A binder for this site has to handle greasy and charged chemistry side by side. The target, a DUF2283 domain-containing protein from an unclassified Spirochaetota bacterium, presents strands on which phenylalanine, valine and isoleucine lie among aspartates and arginines. Covering the nonpolar groups risks stripping water from their charged neighbors, which then need new partners.

The target sequence: MKNLIIRDDQISLDFAVIEGEDFNSLIYAEQKGVGQNIDAMDEKGNTLTLRIDSIIDGRMVVQITEMIPPAKKPRA

The starting binder, a 126-residue nanobody: QVQLVESGGGLVQAGDSLRLSCAASGRTSSIKIMAWFRQAPGKEREFVAAIYIVVDLPYYADSVRGRFTISKDNAKNTVNLRMNSLKSEDTAIYYCAAVIPNGSVNLENEGDYDYWGQGTQVTVSS

The predicted pose of the binder on its target:
């Protein structure tokens, strides 16, 4: 399974744009389409659920529908 | 709860440029997509261009790609359509439309748009 990381510069509010190798993998290898969910992480370690909103000219617009922060660690 | 007002329409000659603006007011922070549609006399309303507001990502109908540019103003709440190399077949009433978040959207389907402006006439004479 590919680990998809969404960089901060791909995100605006609760939307992100996926393109390039990640787009190709999602479309051609995993055959993802509009309305389907994608598991990902952001650069802060949050677990993201992304819903594919549109596919436009080699770009995928997704909405972040769930964000789960990493578990807090007690200080030793 | 969103109101859309178009401006900038008018009579121009083929080859001219024209800039339409759409000002949104009300609960505009919920707007996901703004778009332009047009309706020529005797024809069904057709998609022209759309933009995802927060990611600033435009999308165009094939008939206008390369000639029209949709953009948002940095002041947000305003979307512009710059129309270059106008042709007589671009003559139509141009409508601004908007979508609030509610699942996936087919950008070209007018039925997916929640709010509409009154329209502005663009007439291109030869």
């Amino acid at each position: 399974m590919k680990n998809l990381i969404i960089r901060d510069d791909q995100i605006s509010l609760d939307f992100a744009v996926i393109e390039g190798e990640d787009f190709n993998s999602l479309i051609y290898a995993e055959q993802k389409g509009v309305g389907q969910n994608i598991d990902a992480m952001d650069e802060k370690g949050n677990t993201l659920t992304l819903r594919i909103d549109s596919i436009i000219d080699g770009r995928m617009v997704v909405q972040i529908t769930e964000m789960i922060p990493p578990a807090k660690k007690p200080r030793a | 709860q969103v109101q859309l007002v178009e401006s900038g329409g008018g009579l121009v000659q083929a080859g001219d440029s024209l800039r339409l603006s759409c000002a949104a007011s009300g609960r505009t922070s919920s707007i996901k997509i703004m778009a332009w549609f047009r309706q020529a006399p005797g024809k069904e309303r057709e998609f022209v261009a759309a933009i995802y507001i927060v990611v600033d990502l435009p999308y165009y109908a094939d008939s206008v790609r390369g000639r029209f540019t949709i953009s948002k103003d940095n002041a947000k709440n305003t979307v512009n359509l710059r129309m270059n190399s106008l042709k007589s077949e671009d003559t139509a009433i141009y409508y601004c439309a908007a979508v609030i978040p509610n699942g996936s959207v087919n950008l070209e389907n007018e039925g997916d748009y929640d709010y509409w402006g009154q329209g502005t006439q663009v007439t291109v004479s030869s």

Numbering runs sequentially along each chain, not by an antibody scheme. All structures and binding outcomes here were computed, and none was measured. Each mutant was built on the best design so far, the incumbent, and compared with it.

The first mutant carried V55Q in CDR2, and its predicted grip on the target was looser than before. Valine had rested against the target's F15 and V17, whereas the glutamine version could not be placed on the target with confidence. A polar amide probably suited that greasy patch poorly.

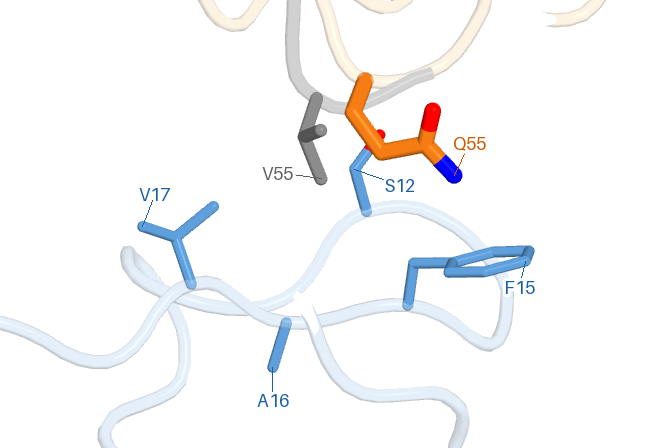
V55Q near target S12, F15, A16 and V17, with the old side chain in gray, the new one in orange and target residues in blue. Only one of the repeated predictions is pictured each time, with dashes for its possible hydrogen bonds; a bond that most other predictions lack is treated as absent in the text.

After L57Y in CDR2 and S104W in CDR3, modelled binding was weaker. Leucine had leaned on target R59, and serine had hydrogen-bonded to the backbone of target I52. No reliable arrangement emerged for the mutant. The larger rings may have crowded the interface, though neither could be blamed alone.

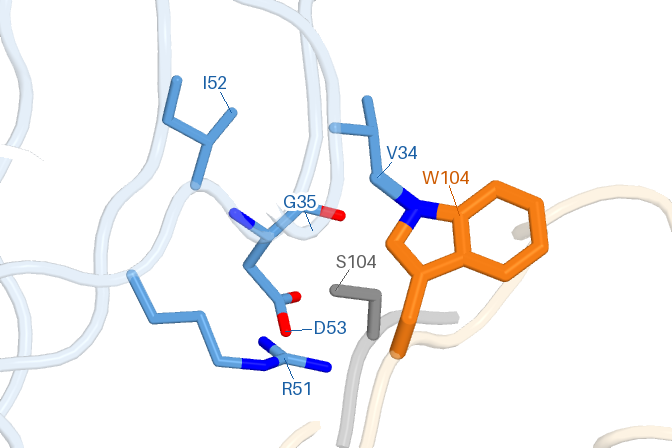
S104W with target V34, G35, R51, I52 and D53.

P101R, in CDR3, was predicted to be favorable for binding. Proline had only grazed target Q63, and arginine found no lasting partner in this model. The gains came farther along the loop: binder S104 hydrogen-bonded to the backbone of target G35, while the backbone of binder V105 bonded to target S54 and to the backbone of target D53. Removing proline's rigid ring may have let the loop settle against the strand. P101R was carried forward.

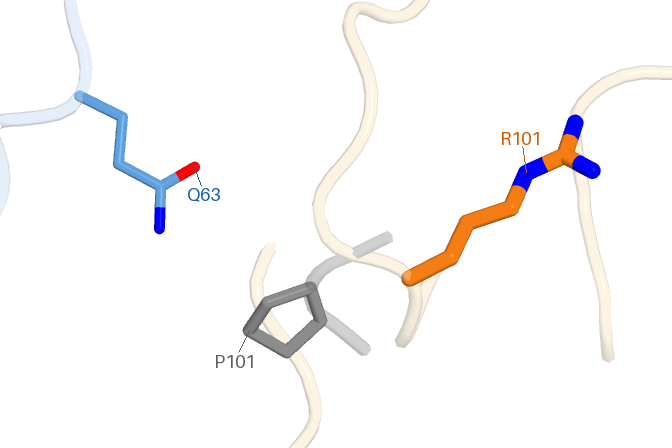
P101R with target Q63.

The next mutant paired N102G with G103Q in CDR3, and its computed grip was far tighter. Asparagine had brushed target Q63, but the glycine replacing it made a backbone hydrogen bond to target R51. Position 103 stayed peripheral, skimming target D53 and now R51 too, and binder S104 lost its bond to target G35. Shifting the flexible glycine by one place plausibly allowed a better turn. Both edits joined the incumbent, their shares of the gain unresolved.

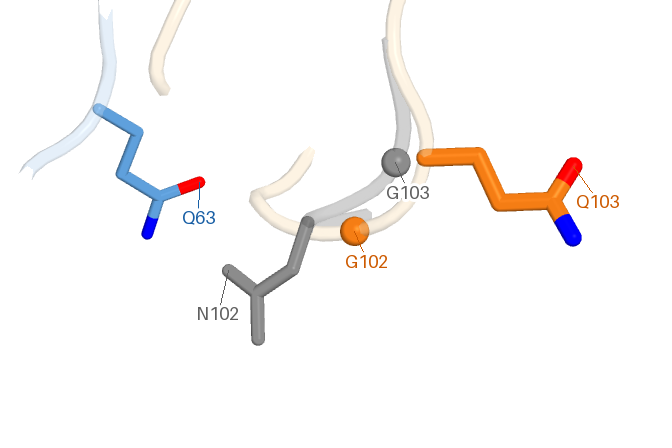
N102G and G103Q with target Q63.

Binding after V54M and V55M, both in CDR2, was predicted to be weaker. Between them, the valines had covered target S12, L13, F15 and V17. The methionines reached the same residues, and new backbone hydrogen bonds linked binder M54 to target S12 and binder P58 to target R59. However, binder Y52 lost its packing against target D53 and S54, and binder V105 its bond to S54. The longer chains may have nudged their neighbors out of place.

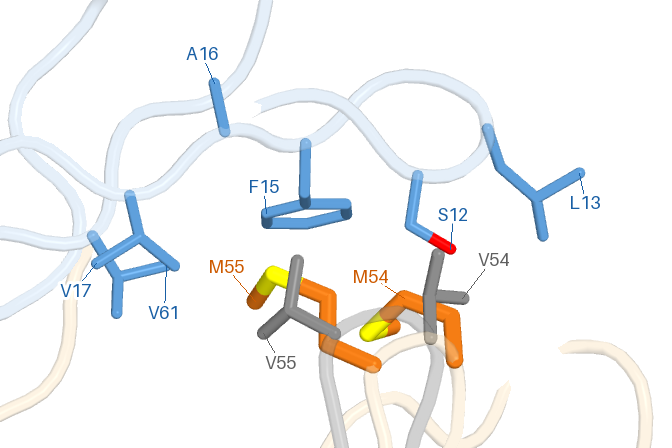
V54M and V55M with target S12, L13, F15, A16, V17 and V61.

L57T was computed to be strongly unfavorable for binding. Where leucine had pressed against target R59, threonine made only glancing contact with R59 and V17, and the bond from binder V105 to target S54 disappeared. Arginine has a hydrocarbon stem, which a short, polar side chain probably covered less well.

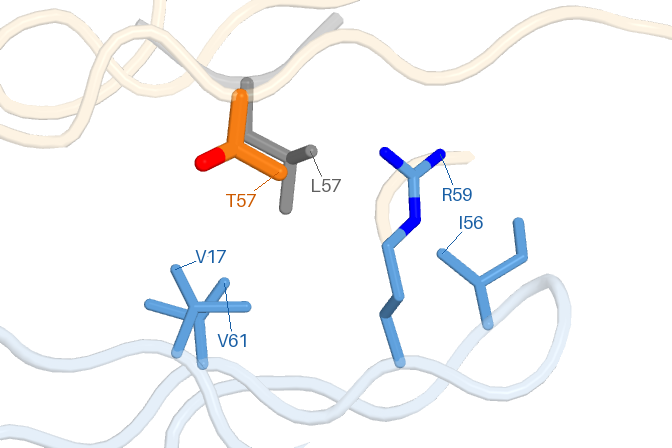
L57T with target V17, I56, R59 and V61.

The L57Q mutant's predicted grip was far looser than the incumbent's. Glutamine was long enough to keep leucine's contact with target R59 and add target V17, although binder V105 again lost its bond to target S54. Reach alone was apparently not enough, suggesting that leucine's shape or nonpolar character mattered.

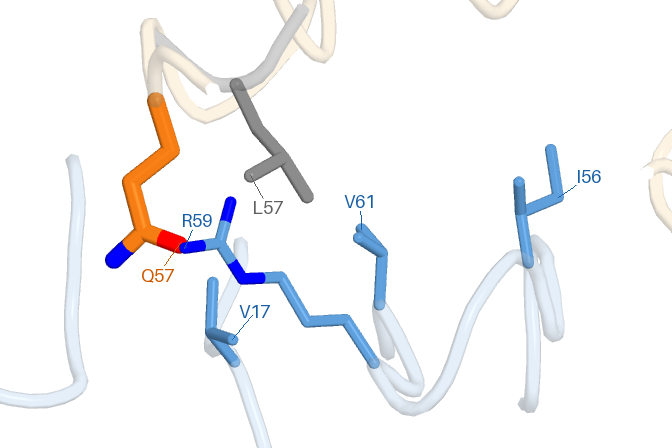
L57Q with target V17, I56, R59 and V61.

After G102I in CDR3, modelled binding was much weaker. The backbone hydrogen bond to target R51 survived. But binder R101 lost a salt bridge to target D14 that it had formed in the incumbent, and binder V105 let go of target S54. A residue with a side chain likely could not adopt glycine's backbone shape without disturbing the loop.

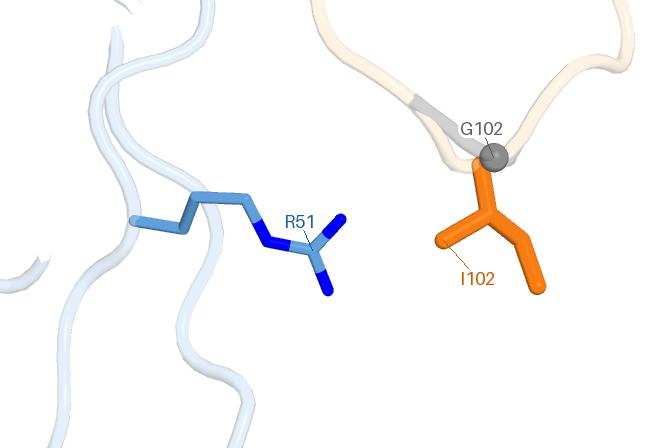
G102I with target R51.

Combining L57Q in CDR2 with V105H in CDR3 was predicted to be very unfavorable. Glutamine lay against target R59 and V61, and binder V54 gained a backbone bond to target S12. Histidine, though, merely skimmed target D53 and S54, where valine had made backbone hydrogen bonds, and binder S104 lost its hold on target I52 and D53. Since L57Q had fared badly alone, the cost of histidine was unclear.

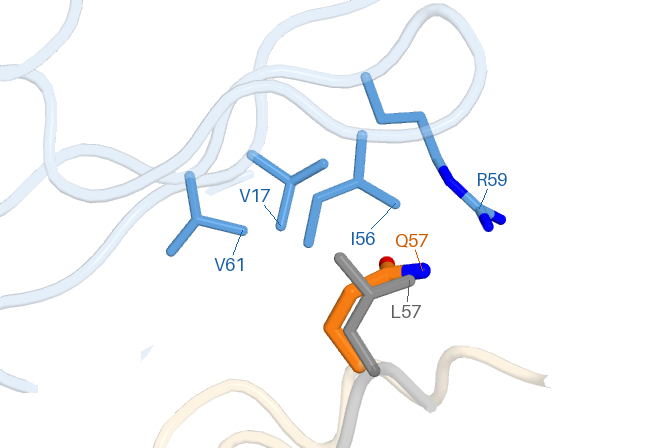
The L57Q edit of this pair, with target V17, I56, R59 and V61.

With L57E, the computed grip was far looser. Leucine's contact with target R59 became a salt bridge, with packing against target V17, R59 and V61. Binder V55 also gained target V61 and binder L107 gained target S54, while the bond from binder V105 to S54 went. These contacts did not explain the result. One possibility is that partly burying a carboxylate cost more than the salt bridge repaid.

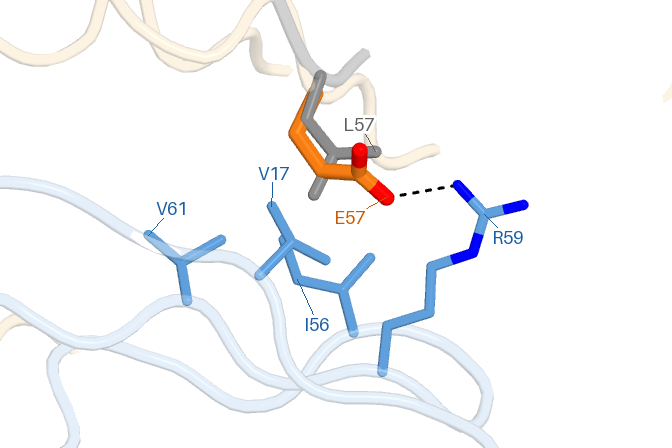
L57E with target V17, I56, R59 and V61.

Binding after K32S, in CDR1, was expected to be far weaker. Lysine had lain against target F15 and D53 and formed a salt bridge with D53, despite the like charge of target R51 nearby. The serine mutant yielded no trustworthy complex. Serine presumably lacked both the length and the charge for this double job.

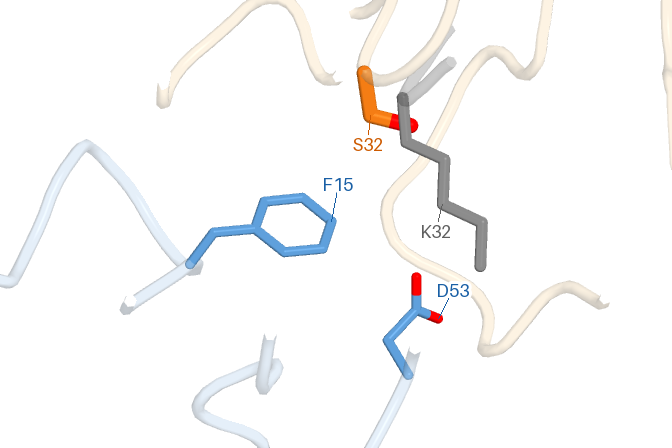
K32S with target F15 and D53.

Y52K, in CDR2, was modelled as highly unfavorable for binding. Tyrosine had nestled among target F15, D53, S54 and V61, hydrogen-bonding to D53 and S54. With lysine, the binder's placement became uncertain. A flexible, charged chain was probably a poor substitute for a broad ring tipped with a hydroxyl.

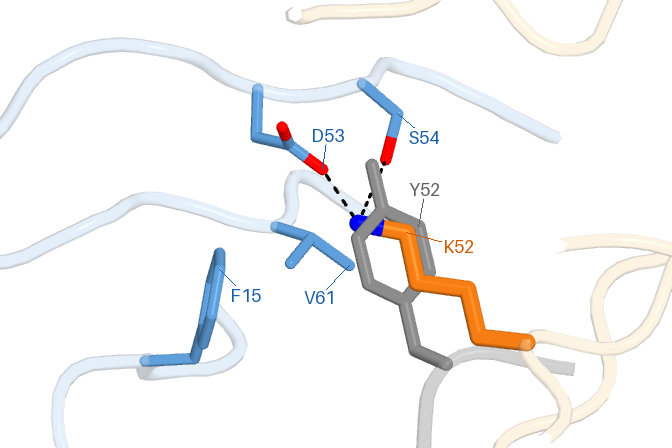
Y52K with target F15, D53, S54 and V61.

The mutant carrying G102Y and L107M, both in CDR3, had a far looser predicted grip. Tyrosine kept glycine's backbone bond to target R51, and methionine rested on target I56 as leucine had. Nearby, however, binder R101 lost its salt bridge with target D14, and binder V105 lost its bonds to target D53 and S54. The resemblance to G102I suggested a loop strained at 102, though methionine may have contributed.

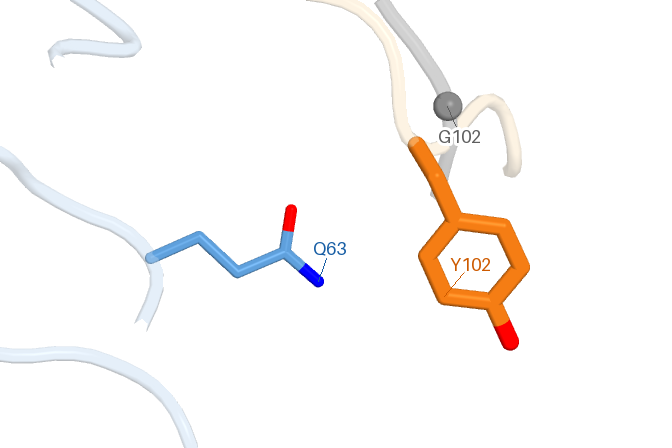
G102Y with target Q63.

After I33V in CDR1 and E108P in CDR3, computed binding was stronger. Isoleucine had just brushed target D53, while valine had no stable contact, and neither did the old or new residue at 108. The contacts offered no explanation, though a change in loop shape or stiffness is conceivable. Binder V105 lost its bond to target S54 here too, so that loss alone was unlikely to account for the earlier setbacks. Both edits entered the incumbent.

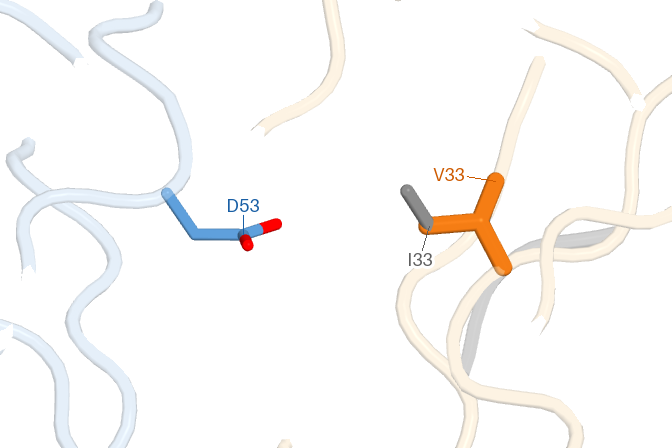
I33V with target D53.

Together, G102L and Q103G in CDR3 were predicted to be strongly unfavorable for binding. Leucine gave up glycine's backbone bond to target R51 and found no lasting replacement, while position 103 still only grazed target R51 and D53. Binder V105 regained its bond to target S54, but binder K32 no longer pressed on target D53, nor binder Y52 on target F15. A glycine at 103 apparently could not stand in for one at 102.

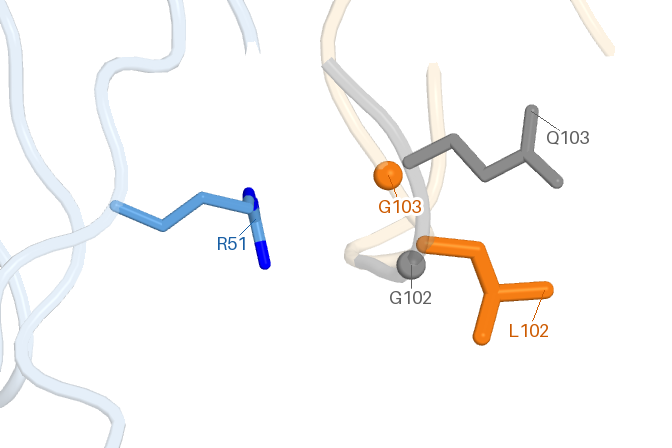
G102L and Q103G with target R51.

With G102K and L107I in CDR3, the modelled grip was much looser. Lysine also forfeited the backbone bond to target R51, and isoleucine only skimmed target S54 and I56, where leucine had sat against I56. Binder Y52 lost target F15, although binder L57, P58 and P108 picked up contacts with target V17, R59 and I56, respectively. Losing glycine was again a likely cause, but the two edits could not be separated.

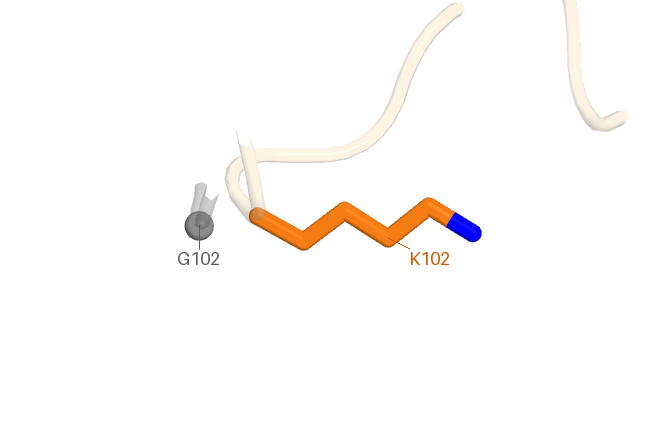
G102K, with no target residue near enough to be drawn.

Binding after Y52F in CDR2 and V105K in CDR3 was predicted to be far weaker. Phenylalanine lay against target S54, I56 and V61 but lacked tyrosine's hydrogen bonds to target D53 and S54. Lysine merely brushed those two residues, without valine's backbone bond to D53. Binder R101 also left target F15 and binder L107 left target I56, while binder K32 was no longer close to target R51. Either edit, or both, may have left the polar stretch of the strand short of partners.

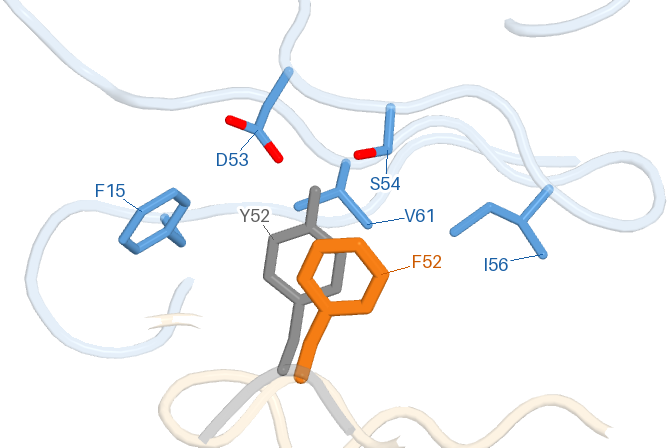
Y52F with target F15, D53, S54, I56 and V61.

The best design overall carried I33V, P101R, N102G, G103Q and E108P. It was predicted to bind far better than the starting nanobody, with a confidently modelled interface.

Its sequence: QVQLVESGGGLVQAGDSLRLSCAASGRTSSIKVMAWFRQAPGKEREFVAAIYIVVDLPYYADSVRGRFTISKDNAKNTVNLRMNSLKSEDTAIYYCAAVIRGQSVNLPNEGDYDYWGQGTQVTVSS

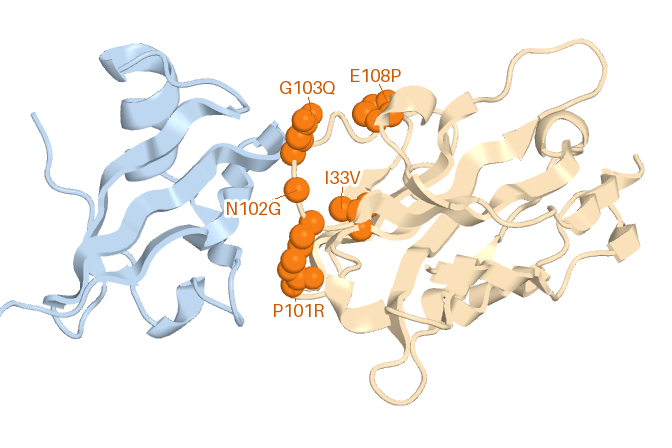
The final complex, with the target in pale blue, the binder in pale orange and side chains that differ from the start as orange spheres.

For this target, the predictions favored a binder that paired the polar groups from target R51 to S54 while covering the greasy surface beside them. Binder position 32 called for a long, positive side chain to lie on target F15 and reach target D53, and position 52 for a tyrosine that could both pack and hydrogen-bond. Compact valines at 54 and 55 suited the patch around target L13, F15 and V17, and leucine at 57 suited target I56 and R59. Binder Y59 and L107 also covered target I56, and binder R65 paired with target D57, though none of these three was tested alone.

In CDR3, the models preferred a loop able to lie along the target strand: arginine at 101 reaching target D14, glycine at 102 bonding to target R51, and serine at 104 and valine at 105 holding the target backbone at I52 and D53. They argued against a side chain at 102, polar replacements at 55 or 57 even when a salt bridge was on offer, lengthening both valines at 54 and 55, and giving up the binder's K32 or Y52.